Student: The target is head decoration protein, with this sequence: MRQSSTQIIDSQVNILKYNQYFLPVNLKVAKTAATLNSNGVLQAGTIVDSTGKAVNDGTAFGIVYEDVDFNNSTGTENAAVLIFGFIDASKLPVAPSDTAKAALNMIKFL

The starting antibody Fv is: VH: QVQLVQSGAEVKKPGASVKVSCKASGYTFTSYLYHWVRQAPGQGLEWMGRILPKYNYQKYAPRLQDRVTMTRDTSTSTVYMELSSLRSEDTAVYYCARDEGEFFKLEGGMAYWGQGTTVTVSS VL: DVVMTQSPLSLPVTLGQPASISCKSSQSIDDEYPPLGLNWFQQRPGQSPRRLIYKASNRASGVPDRFSGSGSGTDFTLKISRVEAEDVGVYYCMQAVASPITFGQGTRLEIK

Computed backbone of the complex, before any changes:
Amino acid sequence: MRQSSTQIIDSQVNILKYNQYFLPVNLKVAKTAATLNSNGVLQAGTIVDSTGKAVNDGTAFGIVYEDVDFNNSTGTENAAVLIFGFIDASKLPVAPSDTAKAALNMIKFL
Amino acid sequence: QVQLVQSGAEVKKPGASVKVSCKASGYTFTSYLYHWVRQAPGQGLEWMGRILPKYNYQKYAPRLQDRVTMTRDTSTSTVYMELSSLRSEDTAVYYCARDEGEFFKLEGGMAYWGQGTTVTVSS
Amino acid sequence: DVVMTQSPLSLPVTLGQPASISCKSSQSIDDEYPPLGLNWFQQRPGQSPRRLIYKASNRASGVPDRFSGSGSGTDFTLKISRVEAEDVGVYYCMQAVASPITFGQGTRLEIK
Repeated sequence: MRQSSTQIIDSQVNILKYNQYFLPVNLKVAKTAATLNSNGVLQAGTIVDSTGKAVNDGTAFGIVYEDVDFNNSTGTENAAVLIFGFIDASKLPVAPSDTAKAALNMIKFL
Repeated sequence: QVQLVQSGAEVKKPGASVKVSCKASGYTFTSYLYHWVRQAPGQGLEWMGRILPKYNYQKYAPRLQDRVTMTRDTSTSTVYMELSSLRSEDTAVYYCARDEGEFFKLEGGMAYWGQGTTVTVSS
Repeated sequence: DVVMTQSPLSLPVTLGQPASISCKSSQSIDDEYPPLGLNWFQQRPGQSPRRLIYKASNRASGVPDRFSGSGSGTDFTLKISRVEAEDVGVYYCMQAVASPITFGQGTRLEIK
């Protein structure tokens, strides 16, 4: 199991409007629970529940901060998931619904 | 009254490390953002990074991130900045600064400053 | 990095006269929140910086009312309505909208 730290570092600033005030937490995500794009990646900006499944409703837990590559994963990966911060909503792959925004009560969508 | 009291002056040789302390007076120490800012002689201010003690969460200036480590001791209400592989260009006064309000209240802005710690790097 | 450009860098002023310091940022500073707004600091010789202005125009506690800040977007100004001897020092603007936090080069105010 490995993560492409260089690519994740390069992409991590794309969704934050202001990068001085944010808090990511580590979430262990099973490959079987993750919602992966066509490249096998849990994409930065994905709104997820506490299992790492992509959601857009009141079960939202946080927003994936850095891409997580599952292509060579055999089980779980650690995902950095924002629970607090200022998000440029135009950078998210899916526009957040009002119910997801309400559940993400420490995220400011700008 | 908020006070930030820093450790005393240091003289170091190139290649050594220095660890500067900043002791906060108070009670809810862990929820404030603490910054480290340095100033070389005759120069302006350079932000080095900051720490949120409650989560032990740091963010460093990119050009220093390979050499700087910020830590805290919650039992003594103290934050630390350690700079390794010192060079003569690291000669500066090192300041700690605290935001005005707690991190999640967004009332910050480096409202309170320590007295500064002079670090001299000379051969 | 967001570049903060101050002018002038050296500001000799006659006692009792006004002073004005400009700060321009390479990125817009839209400050709905206090820590993201434009800050001004004063540093007297041999002393720590002292916050004067936050959120572009709000005076910090204990700062005399002869200090005022104005501006928005990328253009900001610090004014001292009547310069006093105790105002000698270097003045810095600061942005915190983007990491790393950056300061202007400083404006040295001196009494001529």

How does it sit?

Tutor: Every structure and binding effect here is computed, not measured. H: and L: mark the heavy and light chains, each numbered sequentially; unprefixed residues are the target's.

The Fv surrounds a loop spanning Y18 to F22. CDR-H2 lies against F22, L23 and P24, with H:R50 hydrogen-bonding to the Q20 backbone. CDR-H3 and CDR-L1 cover aromatic residues including Y21, F84 and F86, while CDR-L3 meets Y18, N19 and Q20. Each round modifies the incumbent, the best design so far.

Student: What do H:R50→G and H:K59→T do in CDR-H2?

Tutor: The modelled interface deteriorates sharply. Glycine cannot replace arginine's side-chain bond to Q20, and threonine is shorter than the lysine resting on F22. The variant cannot be placed reliably, so these remain possible explanations.

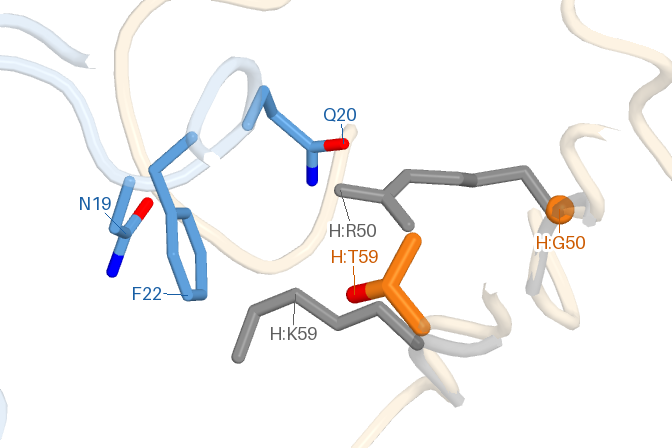
H:R50→G and H:K59→T on the earlier pose, with old side chains gray, new ones orange, and target N19, Q20 and F22 blue. Only one of the repeated predictions is pictured each time, with dashes for its possible hydrogen bonds; the text follows the consensus of the predictions, so the two can differ.

Student: And L:I101→H in CDR-L3?

Tutor: It underperforms in silico. Isoleucine rests against Q20, where a polar ring may fit poorly, though the new pose is too uncertain to tell.

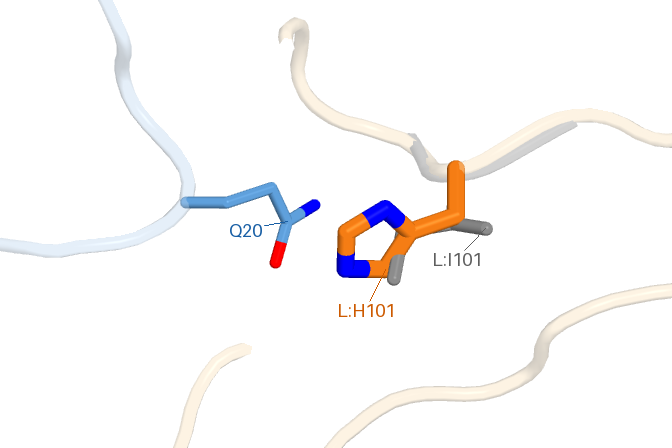
L:I101→H near Q20, overlaid on the earlier pose.

Student: What about H:K59→L?

Tutor: The modelled interface improves, giving a new incumbent. Lysine lies against F22, whereas leucine only grazes N19 and Q20, so the contacts don't explain the gain. Removing a charge beside a hydrophobic patch might help.

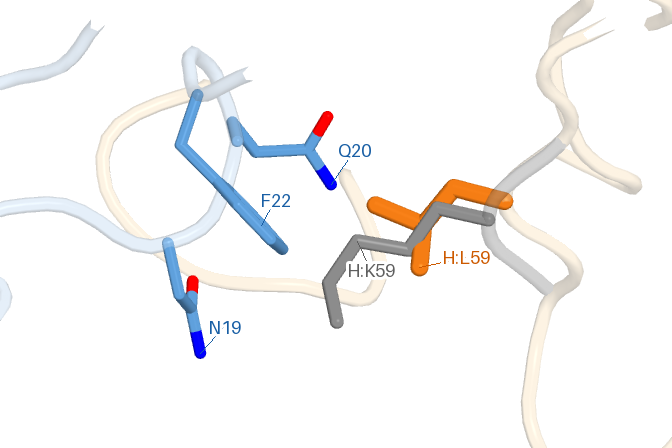
H:K59→L with N19, Q20 and F22.

Student: How does L:L36→Y fare in CDR-L1?

Tutor: It underperforms in silico. Leucine touches Y18, Y21 and F86; tyrosine keeps only Y21. The larger, rigid ring probably fits less well among these aromatics.

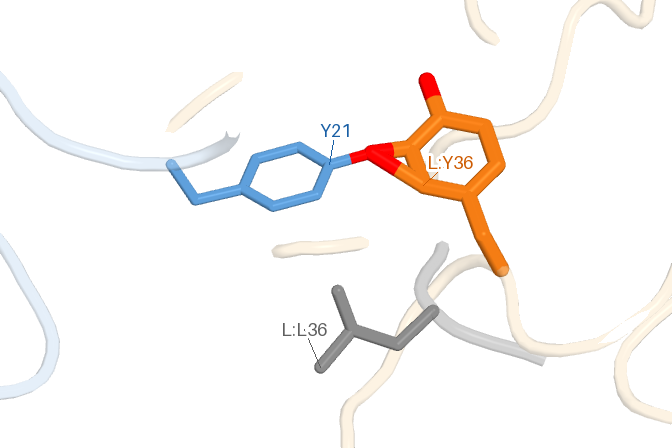
L:L36→Y beside Y21, with the old binder overlaid on the new pose.

Student: Suppose H:R50→N comes with L:I101→Y?

Tutor: The modelled interface deteriorates greatly, and no dependable pose emerges. Both original residues contact Q20. Asparagine may be too short and tyrosine too bulky, but their effects cannot be separated.

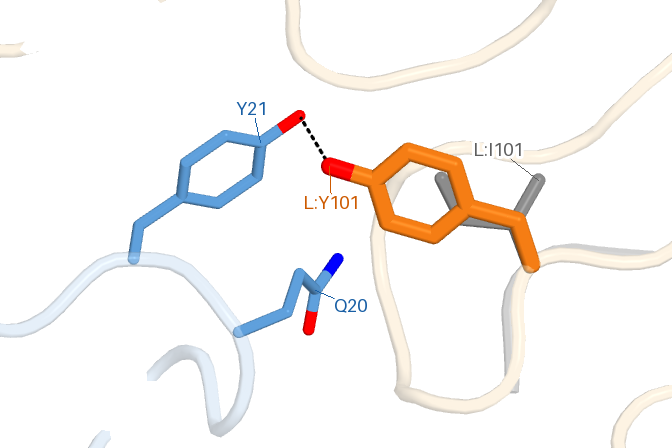
L:I101→Y with Q20 and Y21.

Student: What happens with H:Y57→F and L:P34→L?

Tutor: The pair outperforms in silico and is carried forward. Without the hydroxyl, H:F57 gives up a hydrogen bond to the F22 backbone, but stays against F22, L23 and P24 and adds Q3. In CDR-L1, leucine reaches Y18, Y21 and F86, where proline has no lasting contact.

The pose shifts too: L:D31 replaces L:D30 in bonding to Y18, L:Y33 gains L110, and H:L106 leaves F84. Added hydrophobic contact from either substitution could contribute.

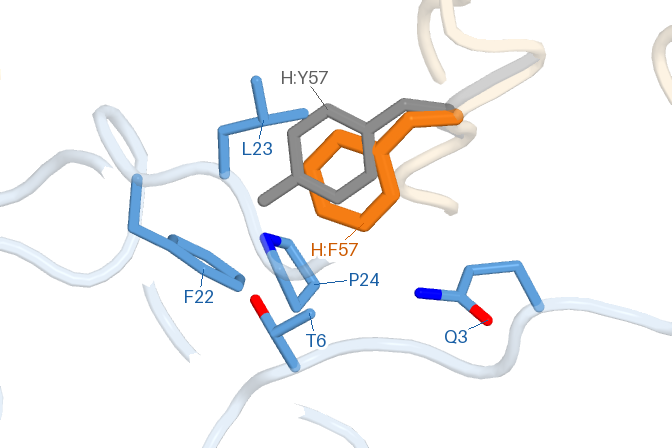
H:Y57→F with Q3, T6, F22, L23 and P24, the old binder overlaid on the new pose.

Student: And L:A98→L with L:P100→G in CDR-L3?

Tutor: This variant underperforms badly in silico. Alanine only skims N19 and Q20, and proline makes no stable contact. Afterwards, glycine brushes those residues, and L:L98, L:A96 and L:V97 gain backbone hydrogen bonds to Q20. However, L:S99 loses its bond to N19, L:V97 leaves Y18, and L:L36 leaves Y21. The loop may be loosened or reshaped at a cost the new bonds cannot repay.

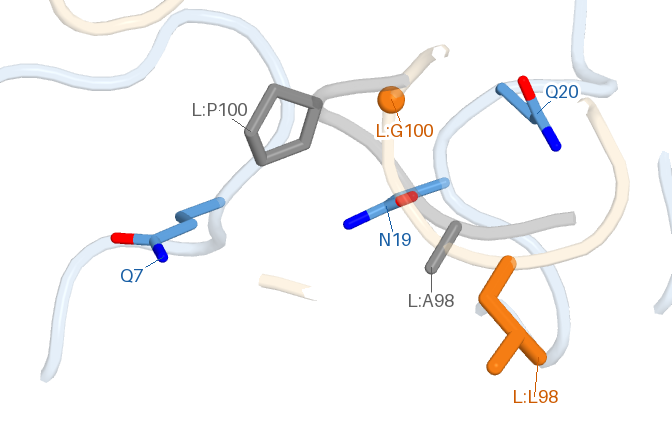
L:A98→L and L:P100→G with Q7, N19 and Q20.

Student: What of L:S99→K with L:I101→Q?

Tutor: The modelled interface is about level, so the incumbent stays. Lysine preserves serine's backbone bond to N19. Glutamine keeps isoleucine's contact with Q20 and adds a hydrogen bond, as do the L:A96 and L:A98 backbones. These bonds may merely offset the cost of taking polar groups out of water.

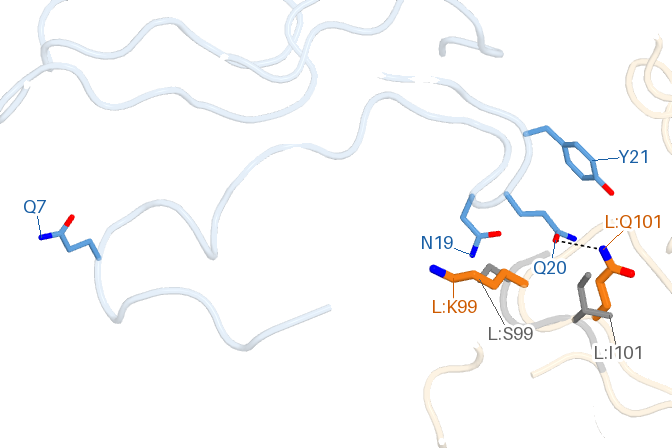
L:S99→K and L:I101→Q with Q7, N19, Q20 and Y21.

Student: How about L:G37→M and L:V97→Y?

Tutor: The modelled interface improves, and both join the incumbent. Methionine reaches Y21 from a position where glycine has no steady partner, although L:L36 loses that contact. Tyrosine, like valine, lies against Y18. Either larger side chain may cover its aromatic neighbor more fully.

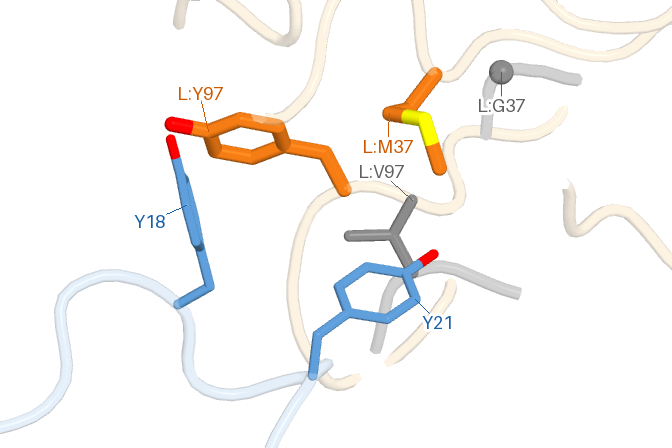
L:G37→M and L:V97→Y with Y18 and Y21.

Student: What follows from L:D31→E and L:L34→F?

Tutor: Together they underperform in silico. Glutamate still touches Y18 but lacks aspartate's hydrogen bond. Phenylalanine adds F86 to leucine's contacts with Y18 and Y21, while L:Y33 loses F86. Extra size seems to disturb an existing fit.

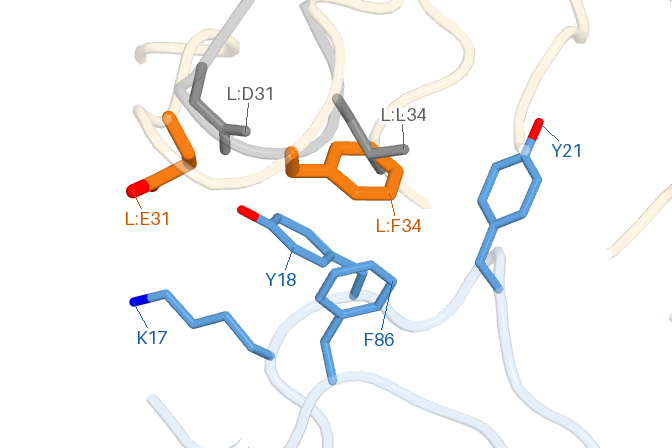
L:D31→E and L:L34→F with K17, Y18, Y21 and F86.

Student: And H:R50→T with L:A98→G?

Tutor: The modelled interface deteriorates severely. Threonine loses arginine's bond to Q20, while glycine, like alanine, hardly meets the target. The pose moves, separating L:S99 from N19 and H:L59 from F22. A missing anchor and a more flexible CDR-L3 could both matter.

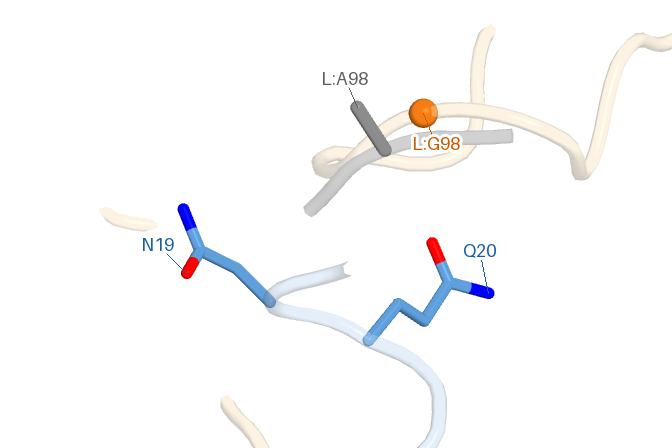
L:A98→G with N19 and Q20.

Student: What if H:R50→T comes with H:L52→Y instead?

Tutor: That underperforms the incumbent in silico. Tyrosine meets L23 more fully than leucine does, but H:F104 loses L23, and threonine only brushes Q20. Trading one L23 contact for another apparently cannot make up for the missing hydrogen bond.

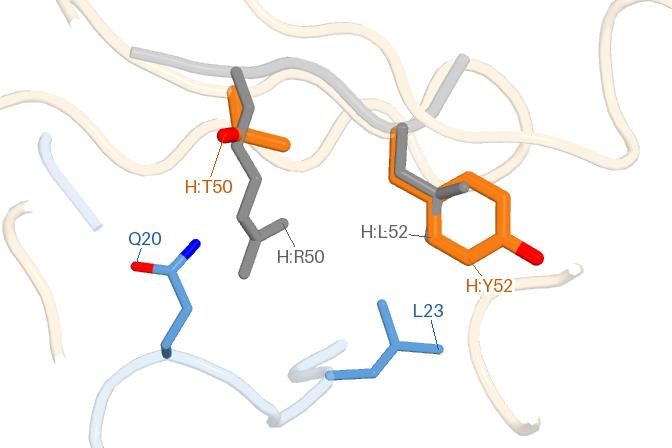
H:R50→T and H:L52→Y with Q20 and L23.

Student: How does the round with H:L59→Y and L:A98→Q go?

Tutor: The modelled interface deteriorates. In the incumbent, H:L59 rests on both Q20 and F22; tyrosine retains only F22. Glutamine stays as marginal to N19 and Q20 as alanine. The lost Q20 contact may matter, though neither substitution is isolated.

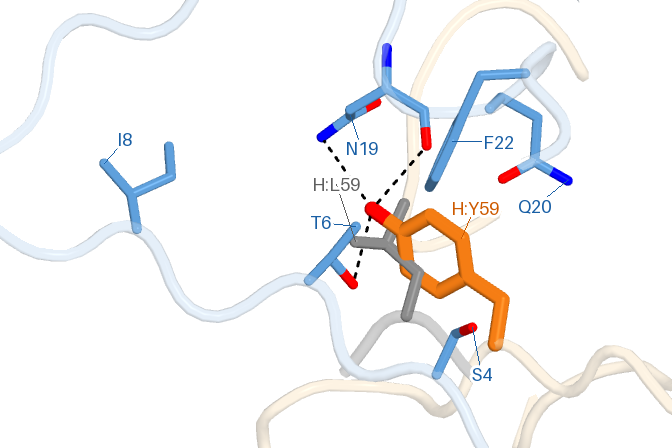
H:L59→Y with S4, T6, I8, N19, Q20 and F22.

Student: What does H:F57→Y do alone?

Tutor: It underperforms in silico. The hydroxyl restores the bond to the F22 backbone, but the ring loses T6 and I8, and H:L59 loses F22. This single substitution suggests that broad nonpolar contact suits the site better than that hydrogen bond.

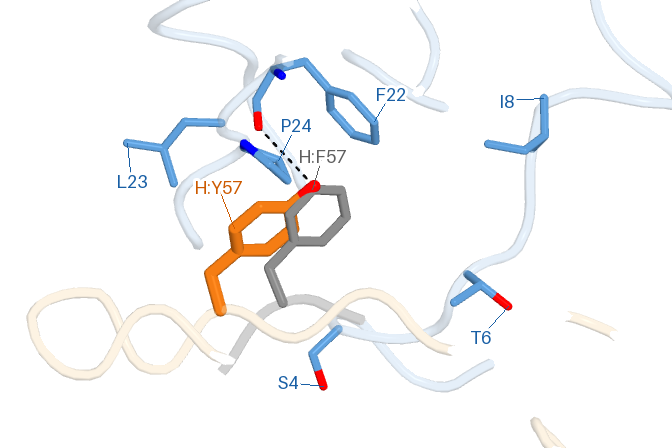
H:F57→Y with S4, T6, I8, F22, L23 and P24.

Student: And L:A96→V in CDR-L3?

Tutor: The modelled interface is essentially unchanged, and alanine stays. Both residues bond to Y21 through their backbone, which probably explains why the extra methyl groups matter little.

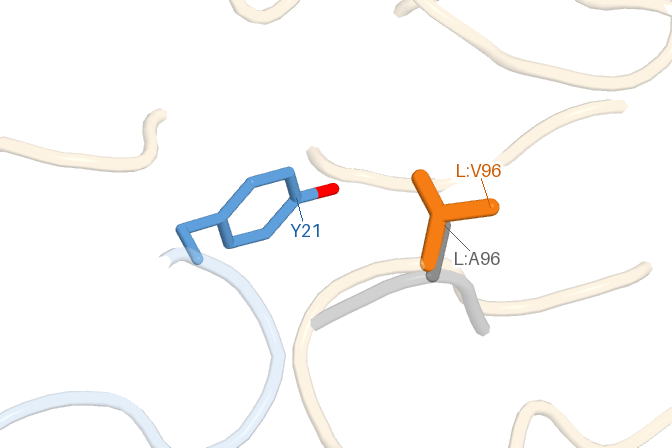
L:A96→V beside Y21.

Student: What about H:F57→L with L:Y97→L?

Tutor: The pair underperforms by a wide margin in silico. H:L57 keeps only P24, giving up T6, I8, F22 and L23, while L:L97 still touches Y18. The pose shifts, and contacts such as L:Y33 with K108 disappear. Losing the broad ring of H:F57 is a plausible cause, but the light-chain substitution may contribute.

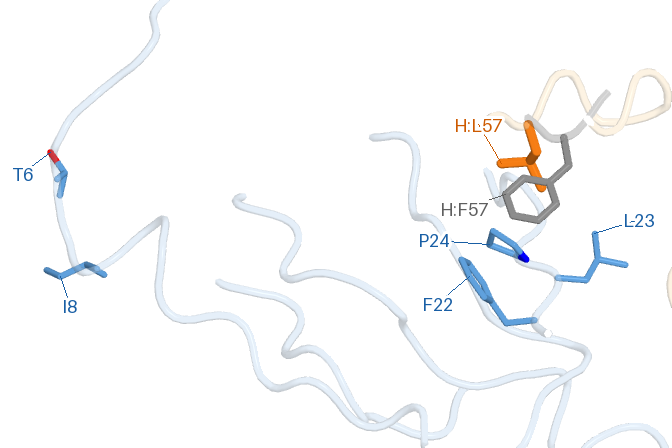
H:F57→L with T6, I8, F22, L23 and P24.

Student: Which design ranks highest overall?

Tutor: The incumbent carrying H:Y57→F, H:K59→L, L:P34→L, L:G37→M and L:V97→Y. It far outperforms the start in silico, and its interface is predicted with confidence. Its sequence is: VH: QVQLVQSGAEVKKPGASVKVSCKASGYTFTSYLYHWVRQAPGQGLEWMGRILPKYNFQLYAPRLQDRVTMTRDTSTSTVYMELSSLRSEDTAVYYCARDEGEFFKLEGGMAYWGQGTTVTVSS VL: DVVMTQSPLSLPVTLGQPASISCKSSQSIDDEYLPLMLNWFQQRPGQSPRRLIYKASNRASGVPDRFSGSGSGTDFTLKISRVEAEDVGVYYCMQAYASPITFGQGTRLEIK

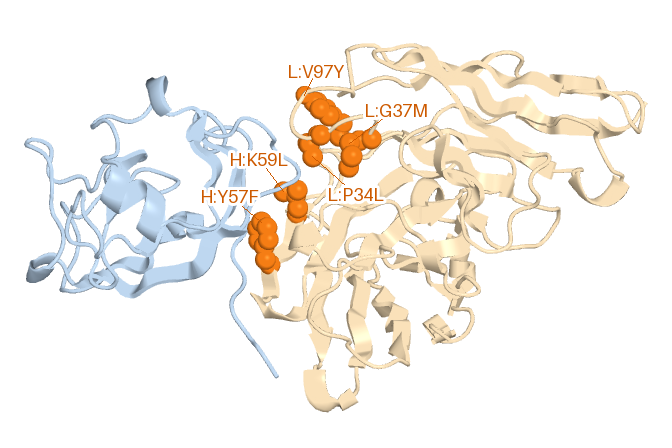
The whole final complex, with the target pale blue, the binder pale orange, and side chains differing from the start as orange spheres.

Student: So what does this target want from a binder?

Tutor: The predictions favor hydrophobic coverage around a few polar anchors. On the heavy chain, that means a nonpolar ring at H:F57 spanning T6, I8 and F22 to P24, an aliphatic H:L59 beside Q20 and F22, and H:F103, H:F104 and H:L106 covering Y21, L23, F84 and F86. The long reach of H:R50 to the Q20 backbone appears worth keeping: every variant lacking it underperforms, though each carries another substitution.

On the light chain, they favor flexible nonpolar L:L34 and L:M37 against Y21, aromatic L:Y33 and L:Y97 against Y18, and the short acidic L:D31 bonding to Y18. L:A96 and L:S99 supply backbone bonds and tolerate the replacements tried, while L:I101 accepts glutamine in the pairing tried.

They disfavor rings replacing L:L36 or L:I101, a hydroxyl on H:F57, and the pairs that alter L:A98 or L:P100. Extra hydrogen bonds are no guarantee of better predicted binding, especially when they cost contact with the target's aromatic residues.